# Mutations in a minibinder modelled against a 14-3-3 domain-containing protein

The binder covered a largely helical surface of a eukaryotic 14-3-3 domain-containing protein, where aliphatic and aromatic side chains lay among charged ones. All structures and changes in binding came from computation, not measurement.

Target sequence: MAVVPENLSREQYVYLAKLAEQAKRYEEMVSFMEKLVVGSAAAGSELTVEERNLLSVAYKNVIGSLWAAWRIVLSIEQKEESRVDKDRP

Starting binder, 80 residues: LNILKILKFFKLIRELEKLLKLYVEIRANGEGGSGSKKVIRKIAKQIKKAFNELLKTFSDIDDDSDPEDPFDELIVEAAE

Here is the predicted structure of the unmutated complex.
Amino acid sequence: MAVVPENLSREQYVYLAKLAEQAKRYEEMVSFMEKLVVGSAAAGSELTVEERNLLSVAYKNVIGSLWAAWRIVLSIEQKEESRVDKDRP
Amino acid sequence: LNILKILKFFKLIRELEKLLKLYVEIRANGEGGSGSKKVIRKIAKQIKKAFNELLKTFSDIDDDSDPEDPFDELIVEAAE
Repeated sequence: MAVVPENLSREQYVYLAKLAEQAKRYEEMVSFMEKLVVGSAAAGSELTVEERNLLSVAYKNVIGSLWAAWRIVLSIEQKEESRVDKDRP
Repeated sequence: LNILKILKFFKLIRELEKLLKLYVEIRANGEGGSGSKKVIRKIAKQIKKAFNELLKTFSDIDDDSDPEDPFDELIVEAAE
């Protein structure tokens, strides 16, 4: 599945990341920003302020979603532990 | 700016997504089995470890971000 095109310019990845942000597709946004970061490293350049801000938006939103899911998992695990009755085999 | 940590961050995100999906699938399919409880608990521990590492990596990347960002407060709570 070719979700993230290769051989795009740095500005094209920025554009795609902005579109993904507007569409609330933060997983895709992260993928576009990953390609941008890899290309920046290969070119030996640093991220611009705009690129860094987009990266921050992307990972904060993805972390927020992952955190919400993890809280559900944690709640289930805590419920299993609060059922403690000491009759372990 | 440490690009290697940023790339590690991206990989951790993808790994967490897979683990959470797997957790949900196994819980839905195997909620009656003892062996499933062992696997589910192992996956939950892996999610915790991966998320803690994600938060650590994120803190290293986000040090010049807006310190008043309420998301950073949420990250700290999640690390507990």

The binder's first helix ran from target V37 to V73, its second crossed target Y59, I63 and W70, and its third met target W67. Each variant was made from, and compared with, the current lead. Mutated positions always refer to the binder.

(1) The predicted interaction benefited from K to R at position 37, K to E at 48, F to Y at 58 and L to E at 74, and this variant became the lead. R37 no longer sat by target R83, which may have eased repulsion, and binder R27 gained a salt bridge to target E77. Y58 retained the old ring's contacts with target Y59, K60 and I63, while E48 and E74 stayed against target W70 and W67, respectively.

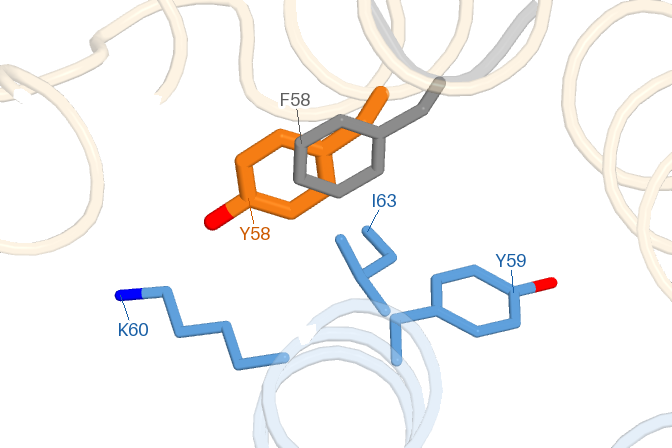
F to Y at 58 with target Y59, K60 and I63; in close-ups, old side chains are gray, new ones orange and target residues blue. These views use one predicted model apiece and draw its polar contacts as dashes; some don't hold up in repeat predictions, and the text doesn't count them.

(2) R to L at position 37, D to G at 69 and F to M at 71 shifted predicted binding unfavorably. The loop lost both the D69 salt bridge to target K60 and the F71 contacts with target K60 and I63, probably loosening it. L37 made no lasting contact.

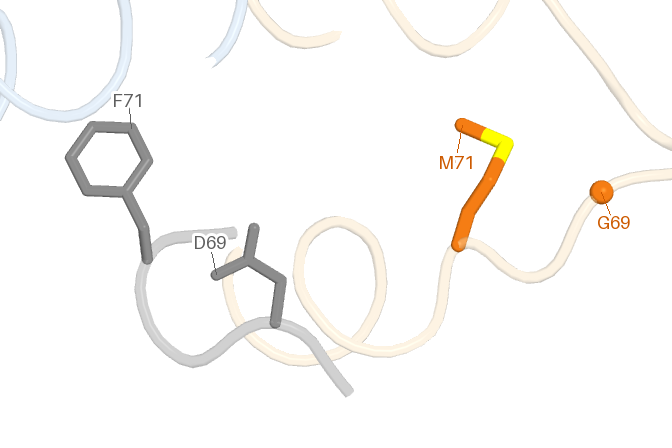
F to M at 71 and D to G at 69, old binder overlaid on the new pose, with no target residue near enough to draw.

(3) With E to V at position 17, R to V at 37, I to L at 61 and F to W at 71, the binder was expected to bind less well. V17 removed a charge clash with target E27, but L61 left target Y59, W71 only grazed target K60, and binder D69 lost its salt bridge.

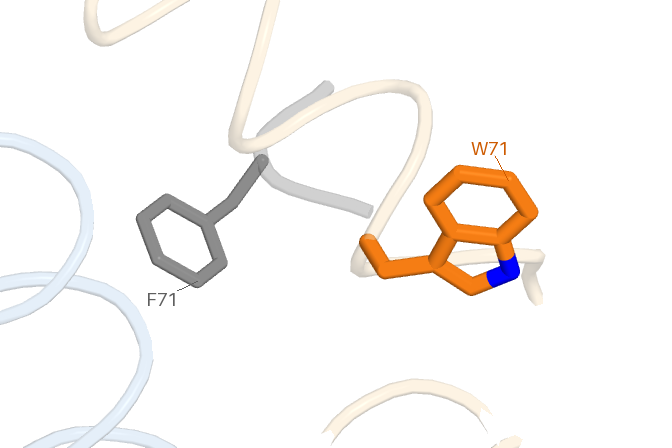
F to W at 71, old binder overlaid on the new pose, with no target residue near enough to draw.

(4) R to Y at position 27, R to K at 41 and A to V at 44 did essentially nothing to predicted binding, and were not retained. Y27 traded salt bridges to target E77 and E80 for a hydrogen bond to E80 and contact with target I76. K41 paired with target E81 and V44 reached target W70, perhaps compensating.

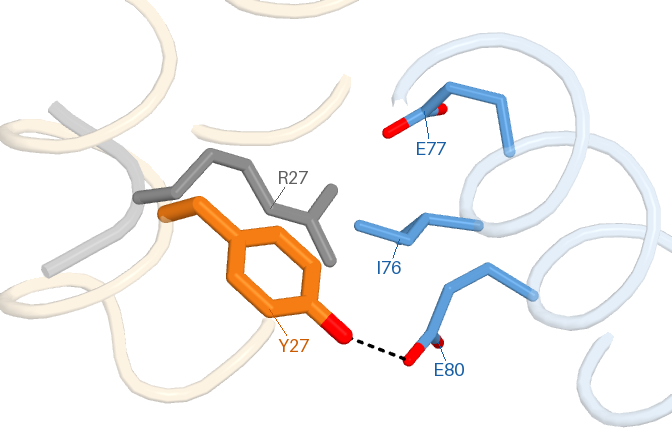
R to Y at 27 with target I76, E77 and E80.

(5) With F to Y at position 9, R to E at 37 and E to S at 48, computed binding fell. Y9 kept target Y59 but lost target I63, whose nonpolar side chain may suit a hydroxyl poorly. E37 made no stable contact, although S48 hydrogen-bonded to target W70.

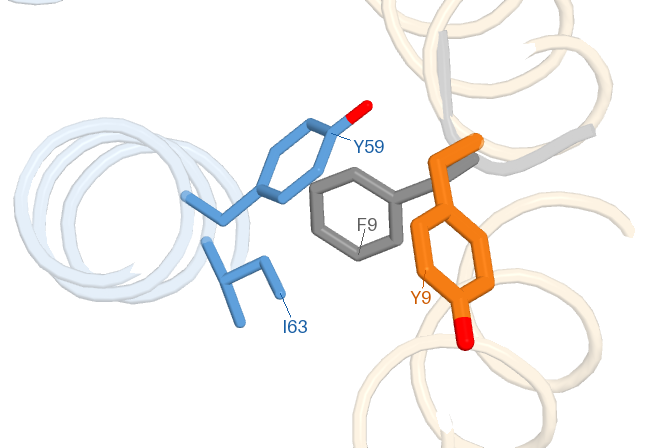
F to Y at 9 with target Y59 and I63.

(6) The modelled interaction suffered from I to V at position 6, R to E at 27 and F to L at 51. The smaller V6 and L51 lost target L55 and L66, respectively. E27 faced target E77 and E80 with their own charge, probably turning attraction into repulsion.

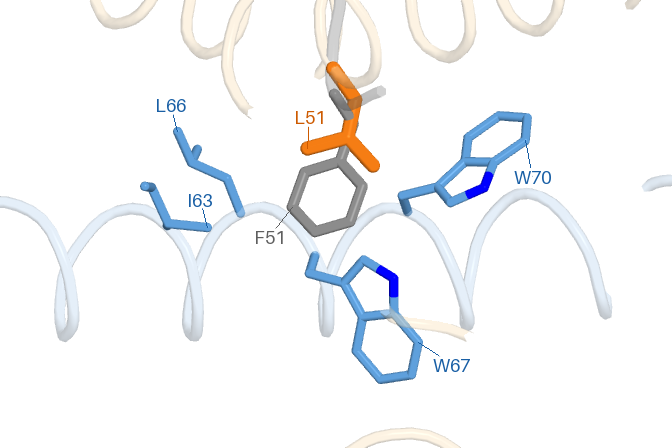
F to L at 51 with target I63, L66, W67 and W70.

(7) F to N at position 10, R to W at 41 and L to F at 54 moved predicted binding sharply for the worse. N10 left target V30 and E34 to hydrogen-bond with target Y59. W41 and F54 both made fuller contact than before, so lost nonpolar coverage at 10 was one possible cause.

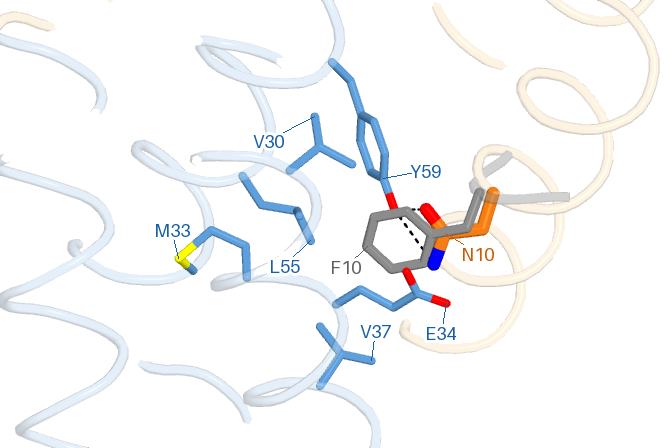
F to N at 10 with target V30, E34, V37, L55 and Y59.

(8) Carrying F to L at position 9, I to M at 13, R to K at 14 and F to L at 71, the binder was predicted to bind better, and became the lead. M13 added target V30, Y59 and I63 to the existing V62 and L66 contacts, suggesting that a longer, flexible chain fitted this patch. L9 and K14 preserved their predecessors' contacts. L71 kept target K60, which also paired with binder D62.

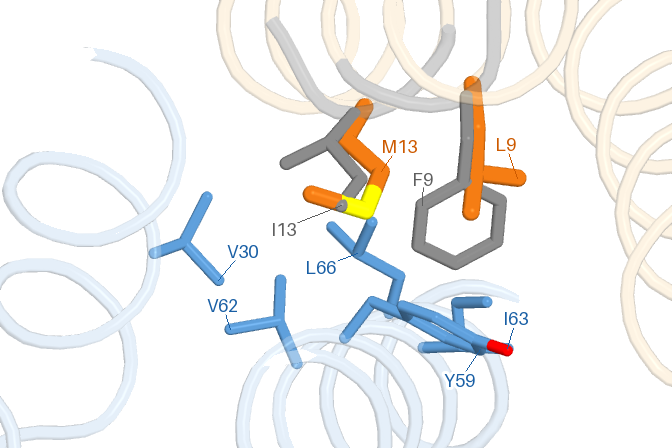
I to M at 13 and F to L at 9 with target V30, Y59, V62, I63 and L66.

(9) The effect of L to M at position 9, L to E at 20 and F to Y at 51 was to reduce predicted binding. M9 lost target I63. E20 remained by target A69 and Y51 by target W67 and W70, but both brought polar groups to nonpolar surface, possibly at a desolvation cost.

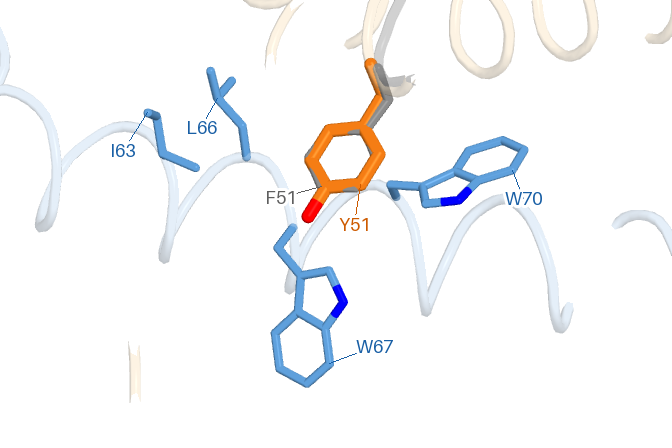
F to Y at 51 with target I63, L66, W67 and W70.

(10) With L to S at position 1, F to M at 10 and A to L at 79, computed binding rose, giving a new lead. S1 hydrogen-bonded to target E46, M10 exchanged target V30 and L55 for V37, and L79 stayed off the interface. The binder repositioned, bringing its L20 and Y23 onto target W70 while its M13 lost some reach; no single mutation could be credited.

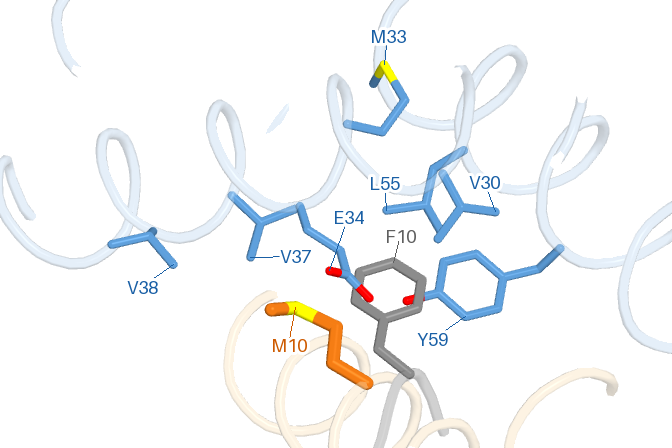
F to M at 10 with target V30, E34, V37 and L55.

(11) The predicted interaction suffered greatly from Y to W at position 23, F to M at 51 and L to Y at 54. W23 lost the hydrogen bond to target E77, M51 lost target L66, and Y54 left target I63. The binder also moved, suggesting a poor fit over this nonpolar stretch.

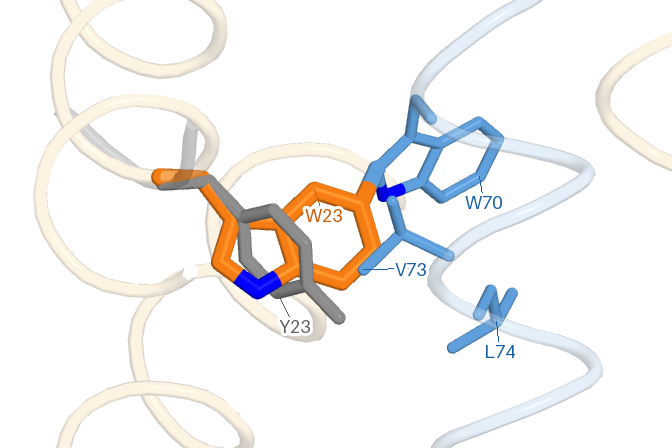
Y to W at 23, old binder overlaid on the new pose, with target W70, V73 and L74.

(12) L to F at position 9, E to I at 48 and E to F at 80 shifted modelled binding very unfavorably. F9 moved from target Y59 to I63, I48 turned from target W70 toward L74 and E77, and F80 made no lasting contact. In the altered placement, binder A44 lost target W70 and binder Y58 lost its hydrogen bond to the target S56 backbone.

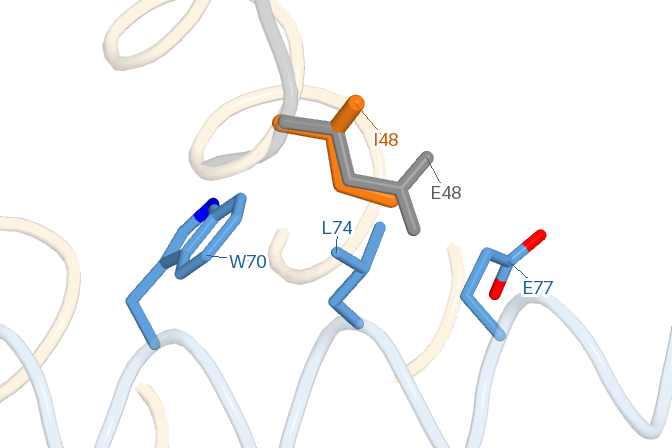
E to I at 48, old binder overlaid on the new pose, with target W70, L74 and E77.

(13) With L to I at position 54, I to R at 61, D to Q at 62 and A to Y at 78, the binder was expected to bind much worse. I54 only brushed target I63, and positions 61 and 62 lost hydrogen bonds to target R52 and S56, respectively. Y78 made extra contacts at target G64 and W67, apparently too little to compensate.

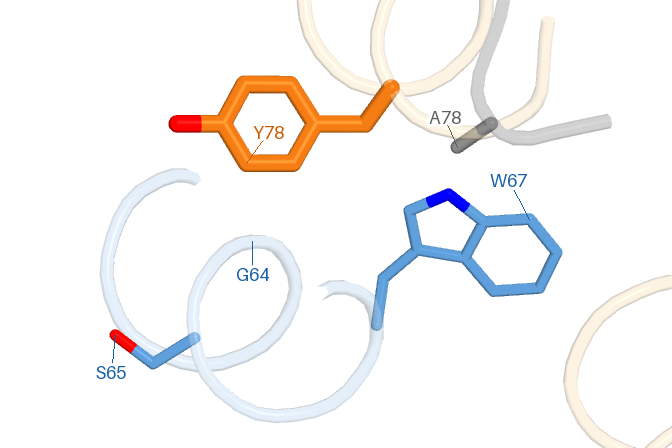
A to Y at 78 with target G64, S65 and W67.

(14) E to A at position 17, A to G at 44 and A to E at 78 greatly reduced predicted binding. A17 hardly reached target L66, and E78 put a charge against target W67. G44 gave up most contact with target W70, and glycine may also have destabilized the helix.

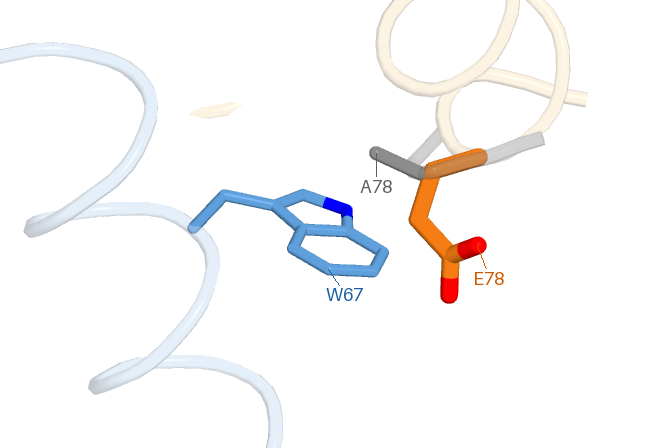
A to E at 78, old binder overlaid on the new pose, with target W67.

(15) With E to K at position 17, I to K at 40 and R to K at 41, computed binding rose, and the variant became the lead. K17 settled against target L66, presumably through its aliphatic stem, while K41 remained unengaged. K40 formed a salt bridge to target E77 where isoleucine had made no stable contact, and binder R27 paired with target E80.

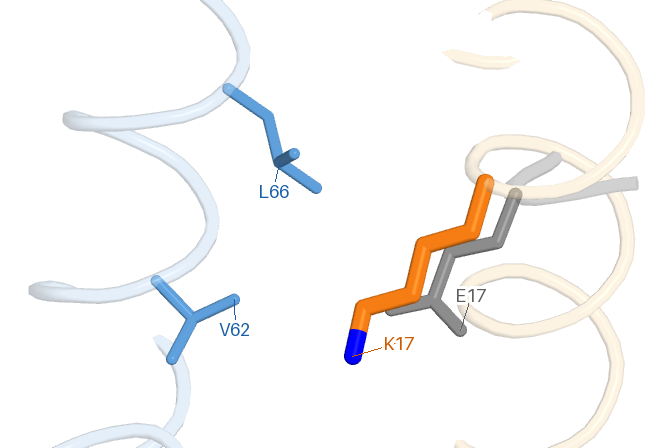
E to K at 17 with target V62 and L66.

(16) The modelled interaction suffered badly from I to E at position 3, Y to N at 23, R to Y at 37 and K to N at 40. E3 abandoned target V37 and A41, N23 lost target W70, and N40 lost the salt bridge to target E77. A hydrogen bond from Y37 to target E81 apparently could not offset this.

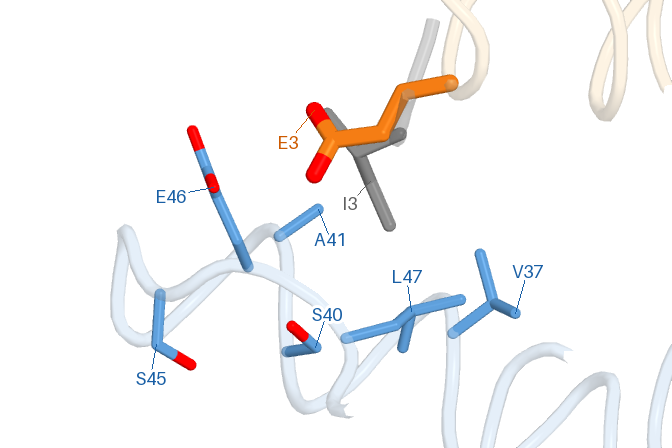
I to E at 3 with target V37, S40, A41 and E46.

(17) R to Y at position 37, E to G at 48, F to L at 51 and L to Y at 54 shifted predicted binding steeply downward. Y37 made only slight contact, L51 lost target L66 and W67, and Y54 stayed on target I63. G48 and binder L20 and Y23 withdrew from target W70, so reduced coverage of that ring may have contributed.

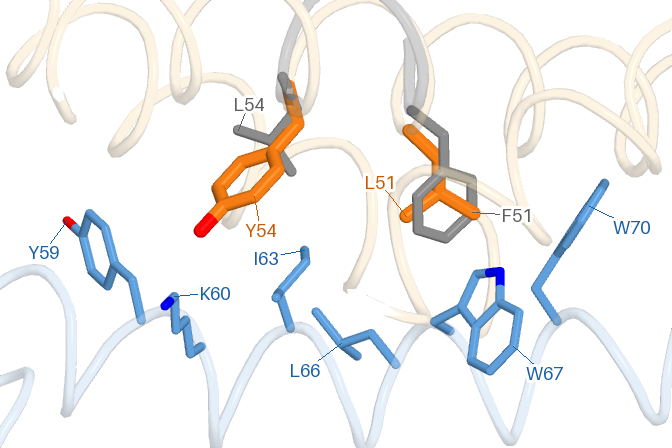
F to L at 51 and L to Y at 54 with target I63, L66, W67 and W70.

(18) With I to M at position 3, L to M at 7, Y to F at 23 and D to S at 63, the binder was expected to bind about as well, and the lead stood. M3 and M7 loosened contact with target V37, though M3 kept target A41, and S63 lost only a marginal contact. F23 still covered target W70 and V73, suggesting that the hydroxyl was dispensable.

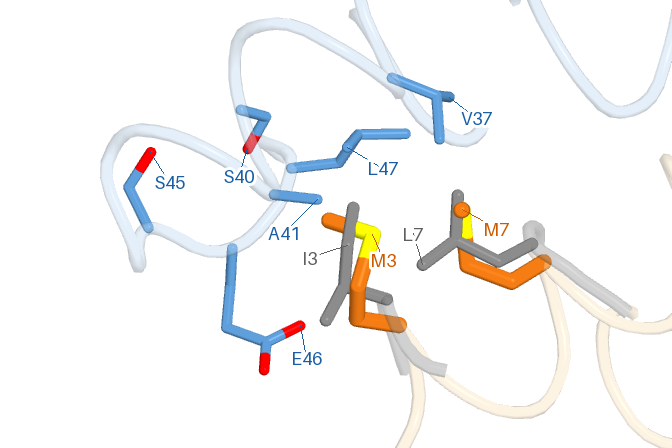
I to M at 3 and L to M at 7 with target V37, S40, A41 and E46.

The best design was variant 15, which included the mutations of variants 1, 8 and 10. Its interface was modelled with confidence, and its predicted binding far exceeded that of the starting binder.

Final sequence: SNILKILKLMKLMKELKKLLKLYVEIRANGEGGSGSRKVKKKIAKQIEKAFNELLKTYSDIDDDSDPEDPLDEEIVEALE

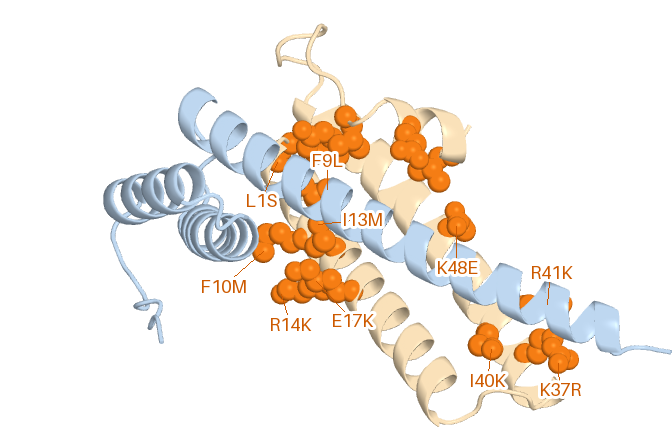
The final complex, with the target pale blue, the binder pale orange and side chains that differ from the start as orange spheres.

Because mutations came in groups, preferences at single positions remained inferences. The predictions favored nonpolar side chains along the first helix: I3, I6, L7 and M10 around target V37, L9 and M13 at target Y59, and L20 with Y or F at 23 over target W70. On the second helix they favored F51 against target L66, W67 and W70, and L54 against target I63; every variant replacing either fared worse. Y58 suited target S56, Y59, K60 and I63, and the small A78 suited target W67.

At the margins, the predictions favored K17 lying against target L66, R27 and K40 facing the acidic patch of target E77 and E80, and D69 facing target K60. They disfavored variants with acids at 3, 20, 27 or 78, asparagine at 10 or 23, aromatic rings at 54, or glycine at 44 or 48.